A minibinder against Sulfurovum cytochrome C

The binder covered a largely helical face of cytochrome C from Sulfurovum, where leucines and aromatic side chains lay beside polar and charged ones. It was a 71-residue minibinder that met this surface with two helices. The structures and binding effects described here were all computed, and none was measured.

Target sequence: MKKALLMSVLVSGALFAQPEHFQPDRMKNMADMETAMSTIQKGFLYDNINVVKNGVKDLKRTVKHTESFMKEGVGENKINNKMYAQKQAVAISNMADEISATFAKGDRYSAANNYLLILSKCLSCHQTIRSW

Starting binder sequence: DDFDAPDDSPVYPDDFDDFPRLIRRFQRLMAADNAAASSGSSAAAARIRRRIRSTLRKLYRLAWRLIRFLA

Predicted complex (target, then binder):
Amino acid sequence: MKKALLMSVLVSGALFAQPEHFQPDRMKNMADMETAMSTIQKGFLYDNINVVKNGVKDLKRTVKHTESFMKEGVGENKINNKMYAQKQAVAISNMADEISATFAKGDRYSAANNYLLILSKCLSCHQTIRSW
Amino acid sequence: DDFDAPDDSPVYPDDFDDFPRLIRRFQRLMAADNAAASSGSSAAAARIRRRIRSTLRKLYRLAWRLIRFLA
């Protein structure tokens, strides 16, 4: 299967993305960001503002921590990638605060919209910085 | 509402196209819900809200898979 062989090559390419620098810390930060996003969705499910707020706090922390990895030139054009990542992190942080605010007002649809748009930005940032 | 959080399925190729499409559908339904509230049509609002809940359920399941793909 040519697709399976290409996937194997892509995994090898990801390993060449400087595993000796910050890759373990970056992977842990991405896992923490995943946990934060999952926590927010659980807060929606349980209708629990404290769970939503805790997830938002963790999301903002991990997004800010992602900025520190951009100093080492993640991606091909590290200056532009750093500025792009900083802009996206600010946007995500603002939208995360809006999740807390709208959920507290009972506007679940606006909170959900901000949450889904944050994930869209994560996918877009992932594609831009990692050339995916 | 019945949002099933756990979905251990891997990302499917169509997920990357479905996600933005379903977000746009959700946003159109939100706009329609606002319009129905302005017109006072309770039957239209109920239909729209059922579609919103169905669309969000799909989006949350999809979001689980996409979040794990990014991690």

Each candidate carried one or two substitutions in the binder and was compared with the parent sequence, meaning the best design up to that point.

The first candidate combined F19V in helix 1 with R49L in helix 2, and for this binder the pair was predicted to hinder binding severely. F19 had rested against target L116, L119, S120 and L123, while R49 only grazed target Y109. The variant had no reliable modelled placement. Valine probably could not cover the leucine patch, although neither substitution was tested alone.

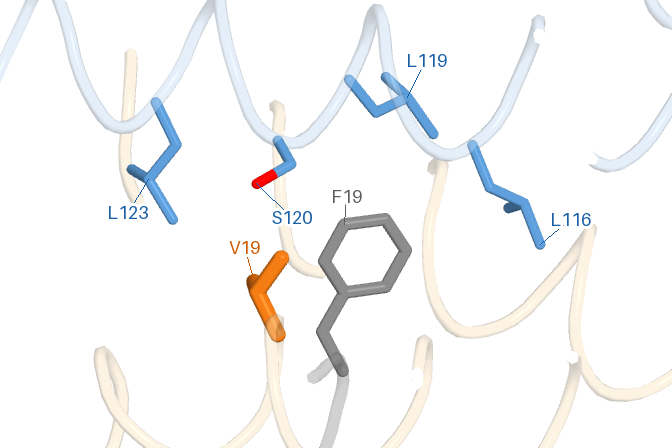
F19V beside target L116, L119, S120 and L123, with the old side chain gray, the new one orange and target residues blue. Dashes in these pictures mark polar contacts in a single prediction; the text counts only contacts that most of the models share.

With L56F and I67V, both in helix 2, the predicted grip on the target loosened greatly. L56 had contacted target Y109 and A112, and I67 had lain against target E34, M37 and L119. No dependable complex emerged, so crowding by the new ring could not be separated from the shortening at 67.

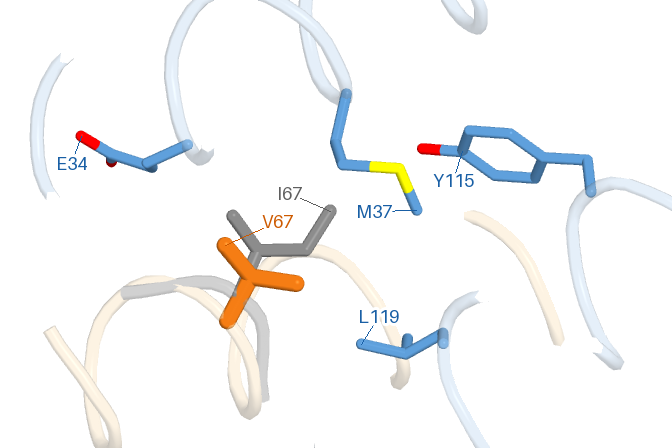
I67V, with the variant laid onto the parent's pose, near target E34, M37, Y115 and L119.

For L56V with W64E, the computed binding call was much weaker than for the parent sequence. The pair shortened the side chain facing target Y109 and A112 and removed a helix 2 tryptophan that had lain on target S38 and Q41, hydrogen bonding to the latter. Either loss of surface might explain why the binder's position became uncertain.

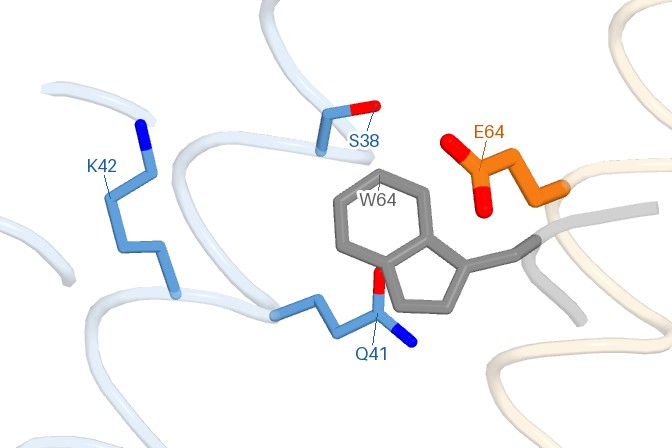
W64E near target S38, Q41 and K42.

Under R53F, predicted binding deteriorated sharply, and the model found no convincing arrangement of the two proteins. This helix 2 arginine had made no lasting contact with the target, so the contacts did not explain the result.

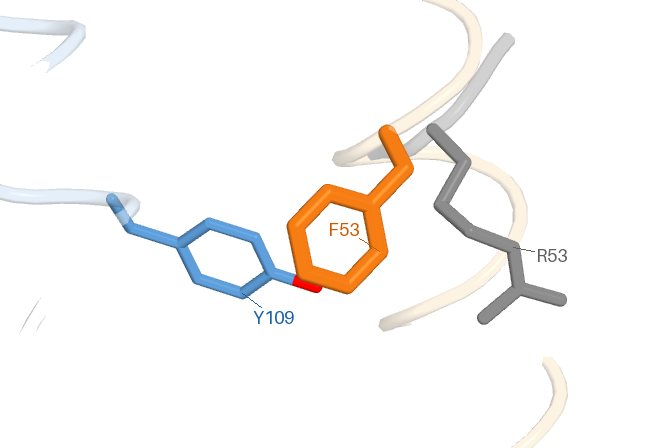
R53F, with the variant laid onto the parent's pose, near target Y109.

Together, I23L and L66E were predicted to hinder binding badly. I23 in helix 1 had touched target L116, and L66 in helix 2 had met target L119 and L123. The variant could not be placed with confidence. Putting a carboxylate against two leucines seemed the likelier cause, since burying an unpaired charge is costly.

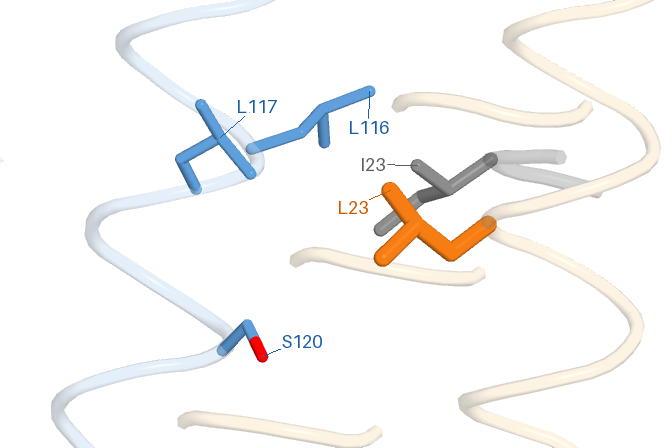
I23L near target L116, L117 and S120.

The modelled grip of the L59A variant loosened markedly, leaving no trustworthy complex. L59 had reached from helix 2 to target L116, a residue also touched by the binder's F19, I23 and F26. Alanine probably left a hole in this hydrophobic cluster.

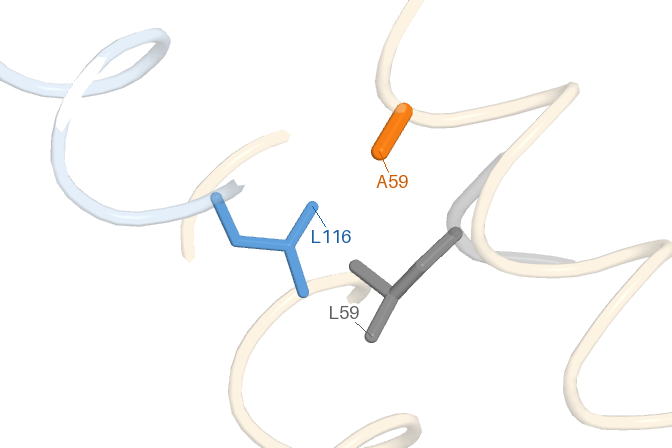
L59A beside target L116.

L66Y drew a far weaker predicted binding call than the parent sequence. The leucine had fitted against target L119 and L123, whereas the tyrosine variant had no well-defined position. Taken with the earlier glutamate, this suggested a site suited to a nonpolar side chain of moderate size.

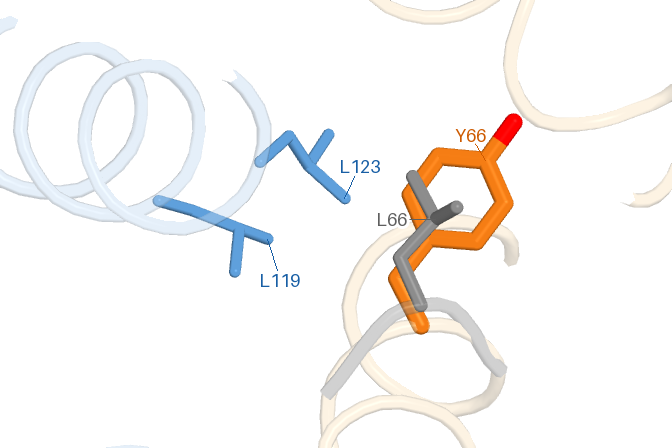
L66Y beside target L119 and L123.

With F19W, computed binding deteriorated substantially. Tryptophan kept the phenylalanine's contacts with target L116, L119, S120 and L123 and added a hydrogen bond to S120, while the binder's Y60 gained contact with target L116. These contacts did not account for the decline, and they showed that an extra hydrogen bond was no assurance of a better design.

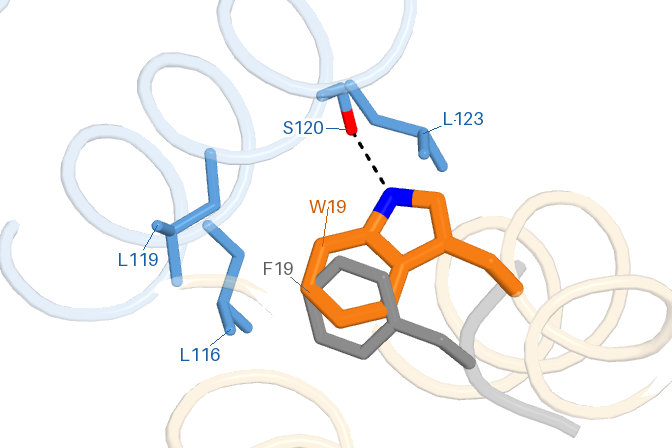
F19W among target L116, L119, S120 and L123.

The combination of N34R and Y60F was predicted to help binding. Binder position 34, in helix 1, had no steady target contact before or after. In helix 2, Y60 had met target Q41 and F44, and F60 kept both while also reaching A112, Y115 and L116. The binder's loop residue F3 lost its contact with target L45. Dropping the hydroxyl may have let the ring settle into a more hydrophobic site, but the two substitutions were never separated. Both were carried forward in the new parent sequence.

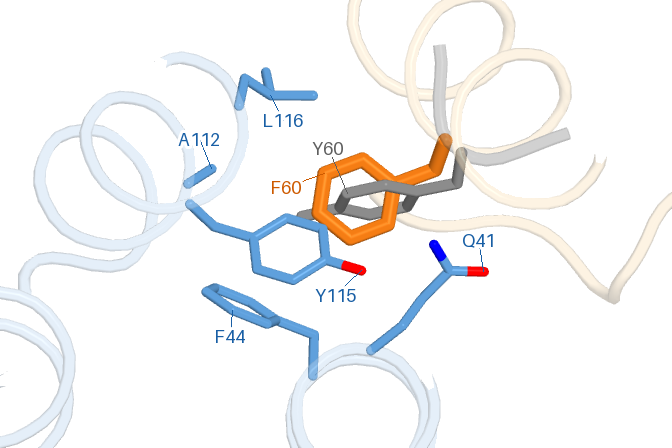
Y60F among target Q41, F44, A112, Y115 and L116.

The Q27N variant's predicted grip loosened. Q27 in helix 1 had hydrogen bonded to target N113, which asparagine only brushed, and the binder's F26 also lost contact with target A112. The amide was retained, but with one methylene fewer it apparently fell short of its partner.

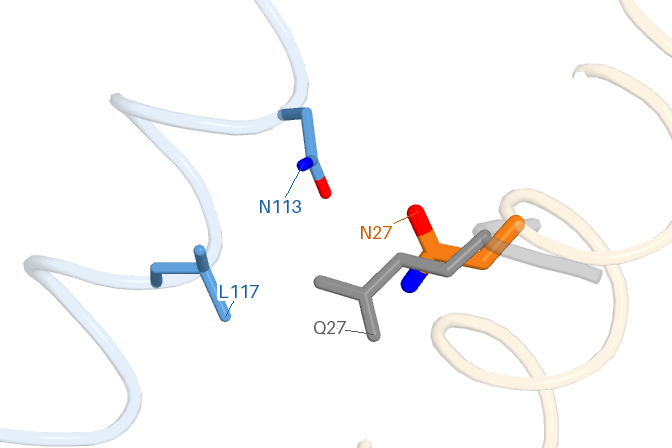
Q27N near target N113 and L117.

For A63M, the computed call was greatly weakened binding. The helix 2 alanine had sat just within reach of target Q41, L116 and L119, and with methionine no credible docked structure was found. What looked like room to fill was probably a close approach that needed a small residue.

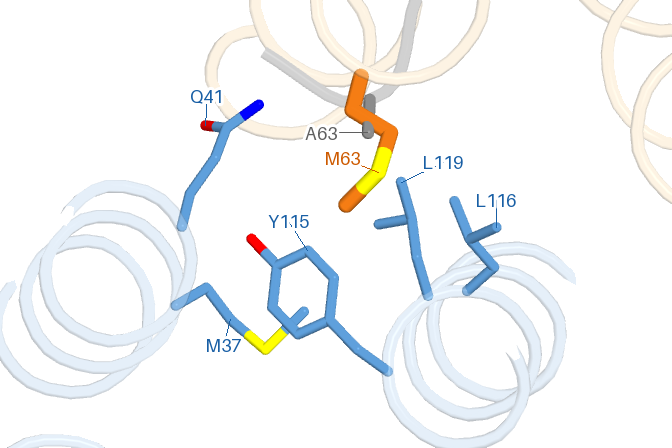
A63M near target M37, Q41, Y115, L116 and L119.

With F26I, predicted binding deteriorated steeply. The helix 1 phenylalanine had spanned target Y109, A112, N113 and L116, while isoleucine made only a glancing contact with N113. The binder's L56 and L70 picked up contacts with target A112 and W132, respectively, but these apparently could not replace the broad face of the ring.

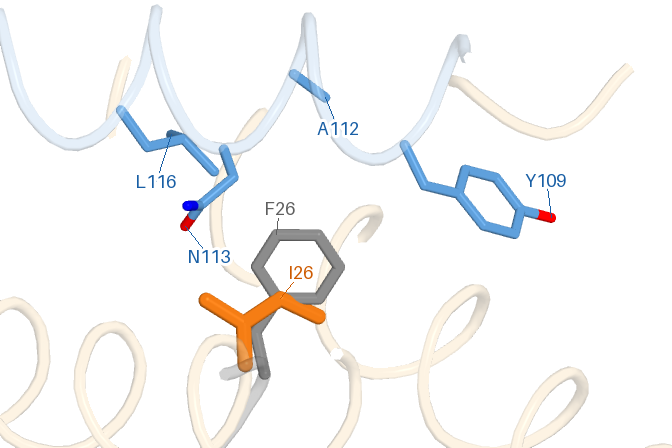
F26I near target Y109, A112, N113 and L116.

L70H, near the end of helix 2, was predicted to hinder binding. Leucine had leaned on target L123 and H126, whereas histidine merely skimmed those two and target E34. The more polar, rigid ring seemed a poorer fit for this edge of the interface.

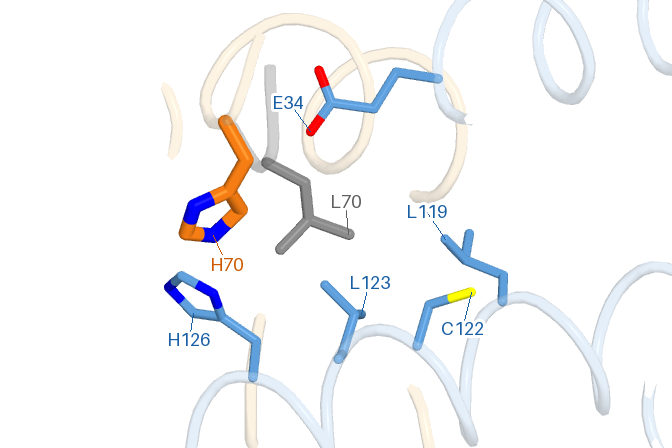
L70H near target E34, L119, C122, L123 and H126.

When F19P was paired with I67L, the modelled grip loosened drastically and the binder had no settled placement. The substitutions removed the ring from the target's leucine patch and reshaped the side chain on target E34, M37 and L119. Proline, which can also distort a helix, was the more plausible cause, though it was not isolated.

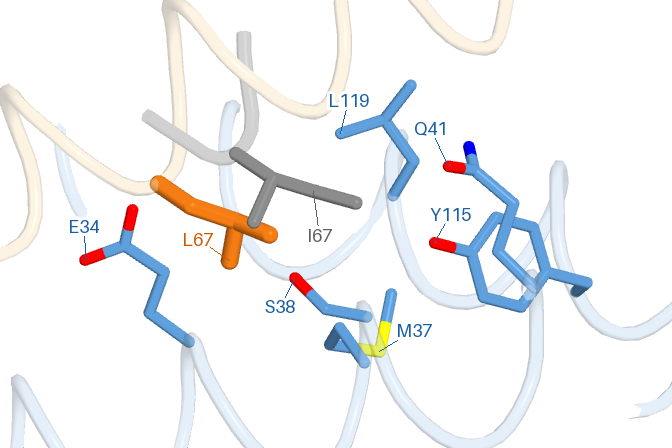
I67L near target E34, M37, S38, Q41, Y115 and L119.

The predicted binding call for F69Y was essentially unchanged, and the parent sequence was kept. F69 in helix 2 had rested on target W132, while tyrosine gave up that contact and lightly touched target L123. The W132 contact therefore appeared to contribute little.

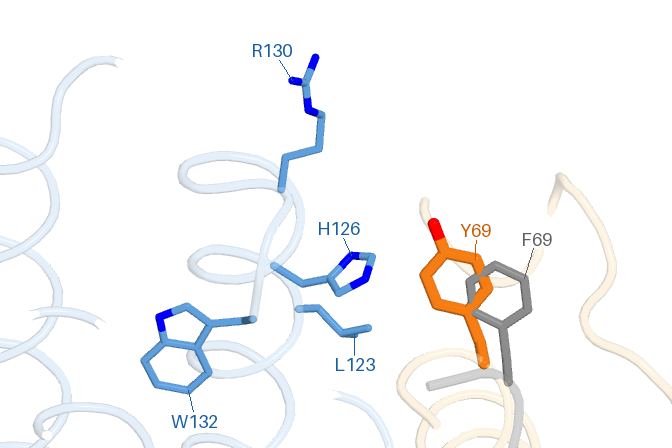
F69Y near target L123, H126, R130 and W132.

With I67K, computed binding improved over the parent sequence. Isoleucine had lain against target E34, M37 and L119. Lysine instead ran along target E34 and S38, forming a salt bridge with the first and a hydrogen bond with the second. The gain came even though the binder's L70 lost contact with target L123 and H126, suggesting that a long, positive side chain suited this polar rim. I67K joined N34R and Y60F in the parent sequence.

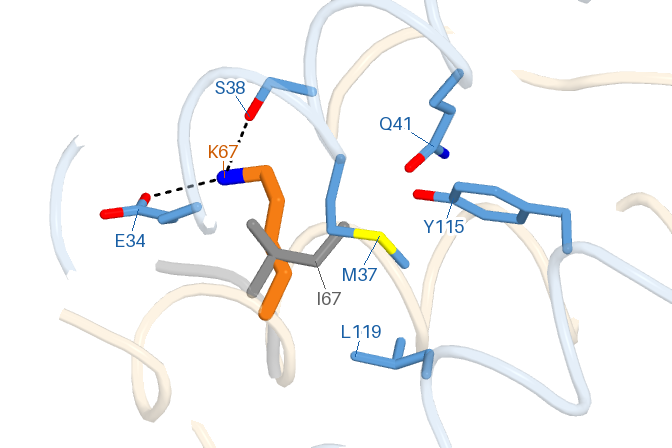
I67K near target E34, M37, S38, Q41, Y115 and L119.

M30I with D33F, both in helix 1, was predicted to be binding-neutral. The binder's M30 had touched target Y109 and N113, and isoleucine kept only Y109. Position 33 had no stable target contact in either form. Elsewhere, the binder's I23 and Q27 gained packing against target L117 and N113, respectively, and its R34 formed a salt bridge with target D107. These additions brought no net benefit, and the pair was not adopted.

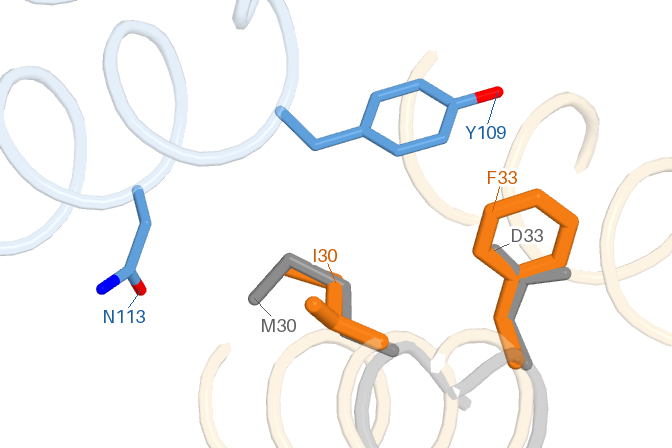
M30I and D33F, with target Y109 and N113.

With I23L and L59I, the predicted grip neither tightened nor loosened, so the parent sequence stood. Both positions contacted target L116 before and after. The cluster seemed to accept different branching when side-chain size was preserved. This also pointed to L66E as the source of the earlier decline with I23L, although the parent had changed in between.

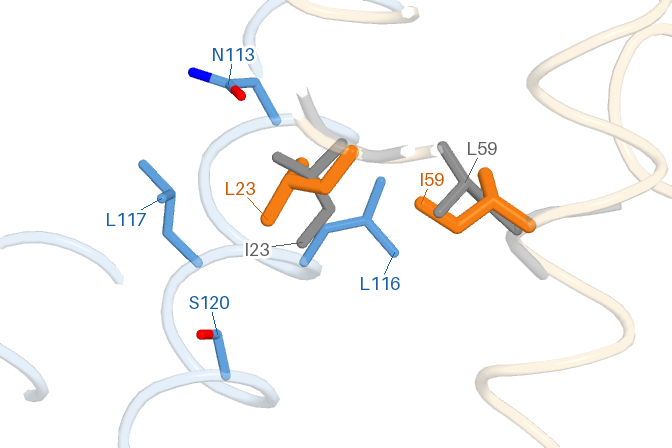
I23L and L59I near target N113, L116, L117 and S120.

The best design overall carried N34R, Y60F and I67K. It had a confidently modelled interface and was predicted to bind better than the starting design.

Final binder sequence: DDFDAPDDSPVYPDDFDDFPRLIRRFQRLMAADRAAASSGSSAAAARIRRRIRSTLRKLFRLAWRLKRFLA

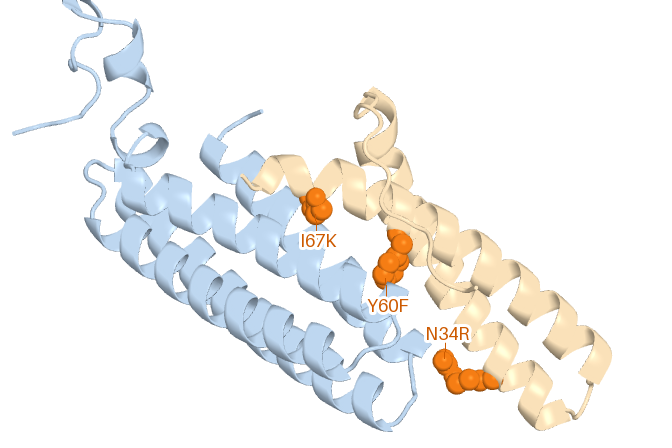
The final complex, with the target pale blue, the binder pale orange and the side chains that differ from the start as orange spheres.

The predictions favored a closely fitted hydrophobic center around target L116. Phenylalanine was preferred at binder position 19, over target L116, L119, S120 and L123, and at 26, over target Y109, A112, N113 and L116. Leucine or isoleucine served at 23 and 59, leucine at 66 and 70, and alanine at 63. F60, introduced together with R34, spanned the target's two helical segments from Q41 and F44 to Y115 and L116. L56 and W64 seemed worth retaining, though each was changed only within a pair.

At the rim, the predictions favored polar side chains long enough to reach their partners, namely glutamine at binder position 27 for target N113 and lysine at 67 for target E34 and S38. Positions 30, 33 and 69 tolerated the changes tried. The computed results argued against shrinking F26 or L59, enlarging F19 or A63, placing polar groups at 66 or 70, and replacing R53 with phenylalanine despite its lack of steady target contact.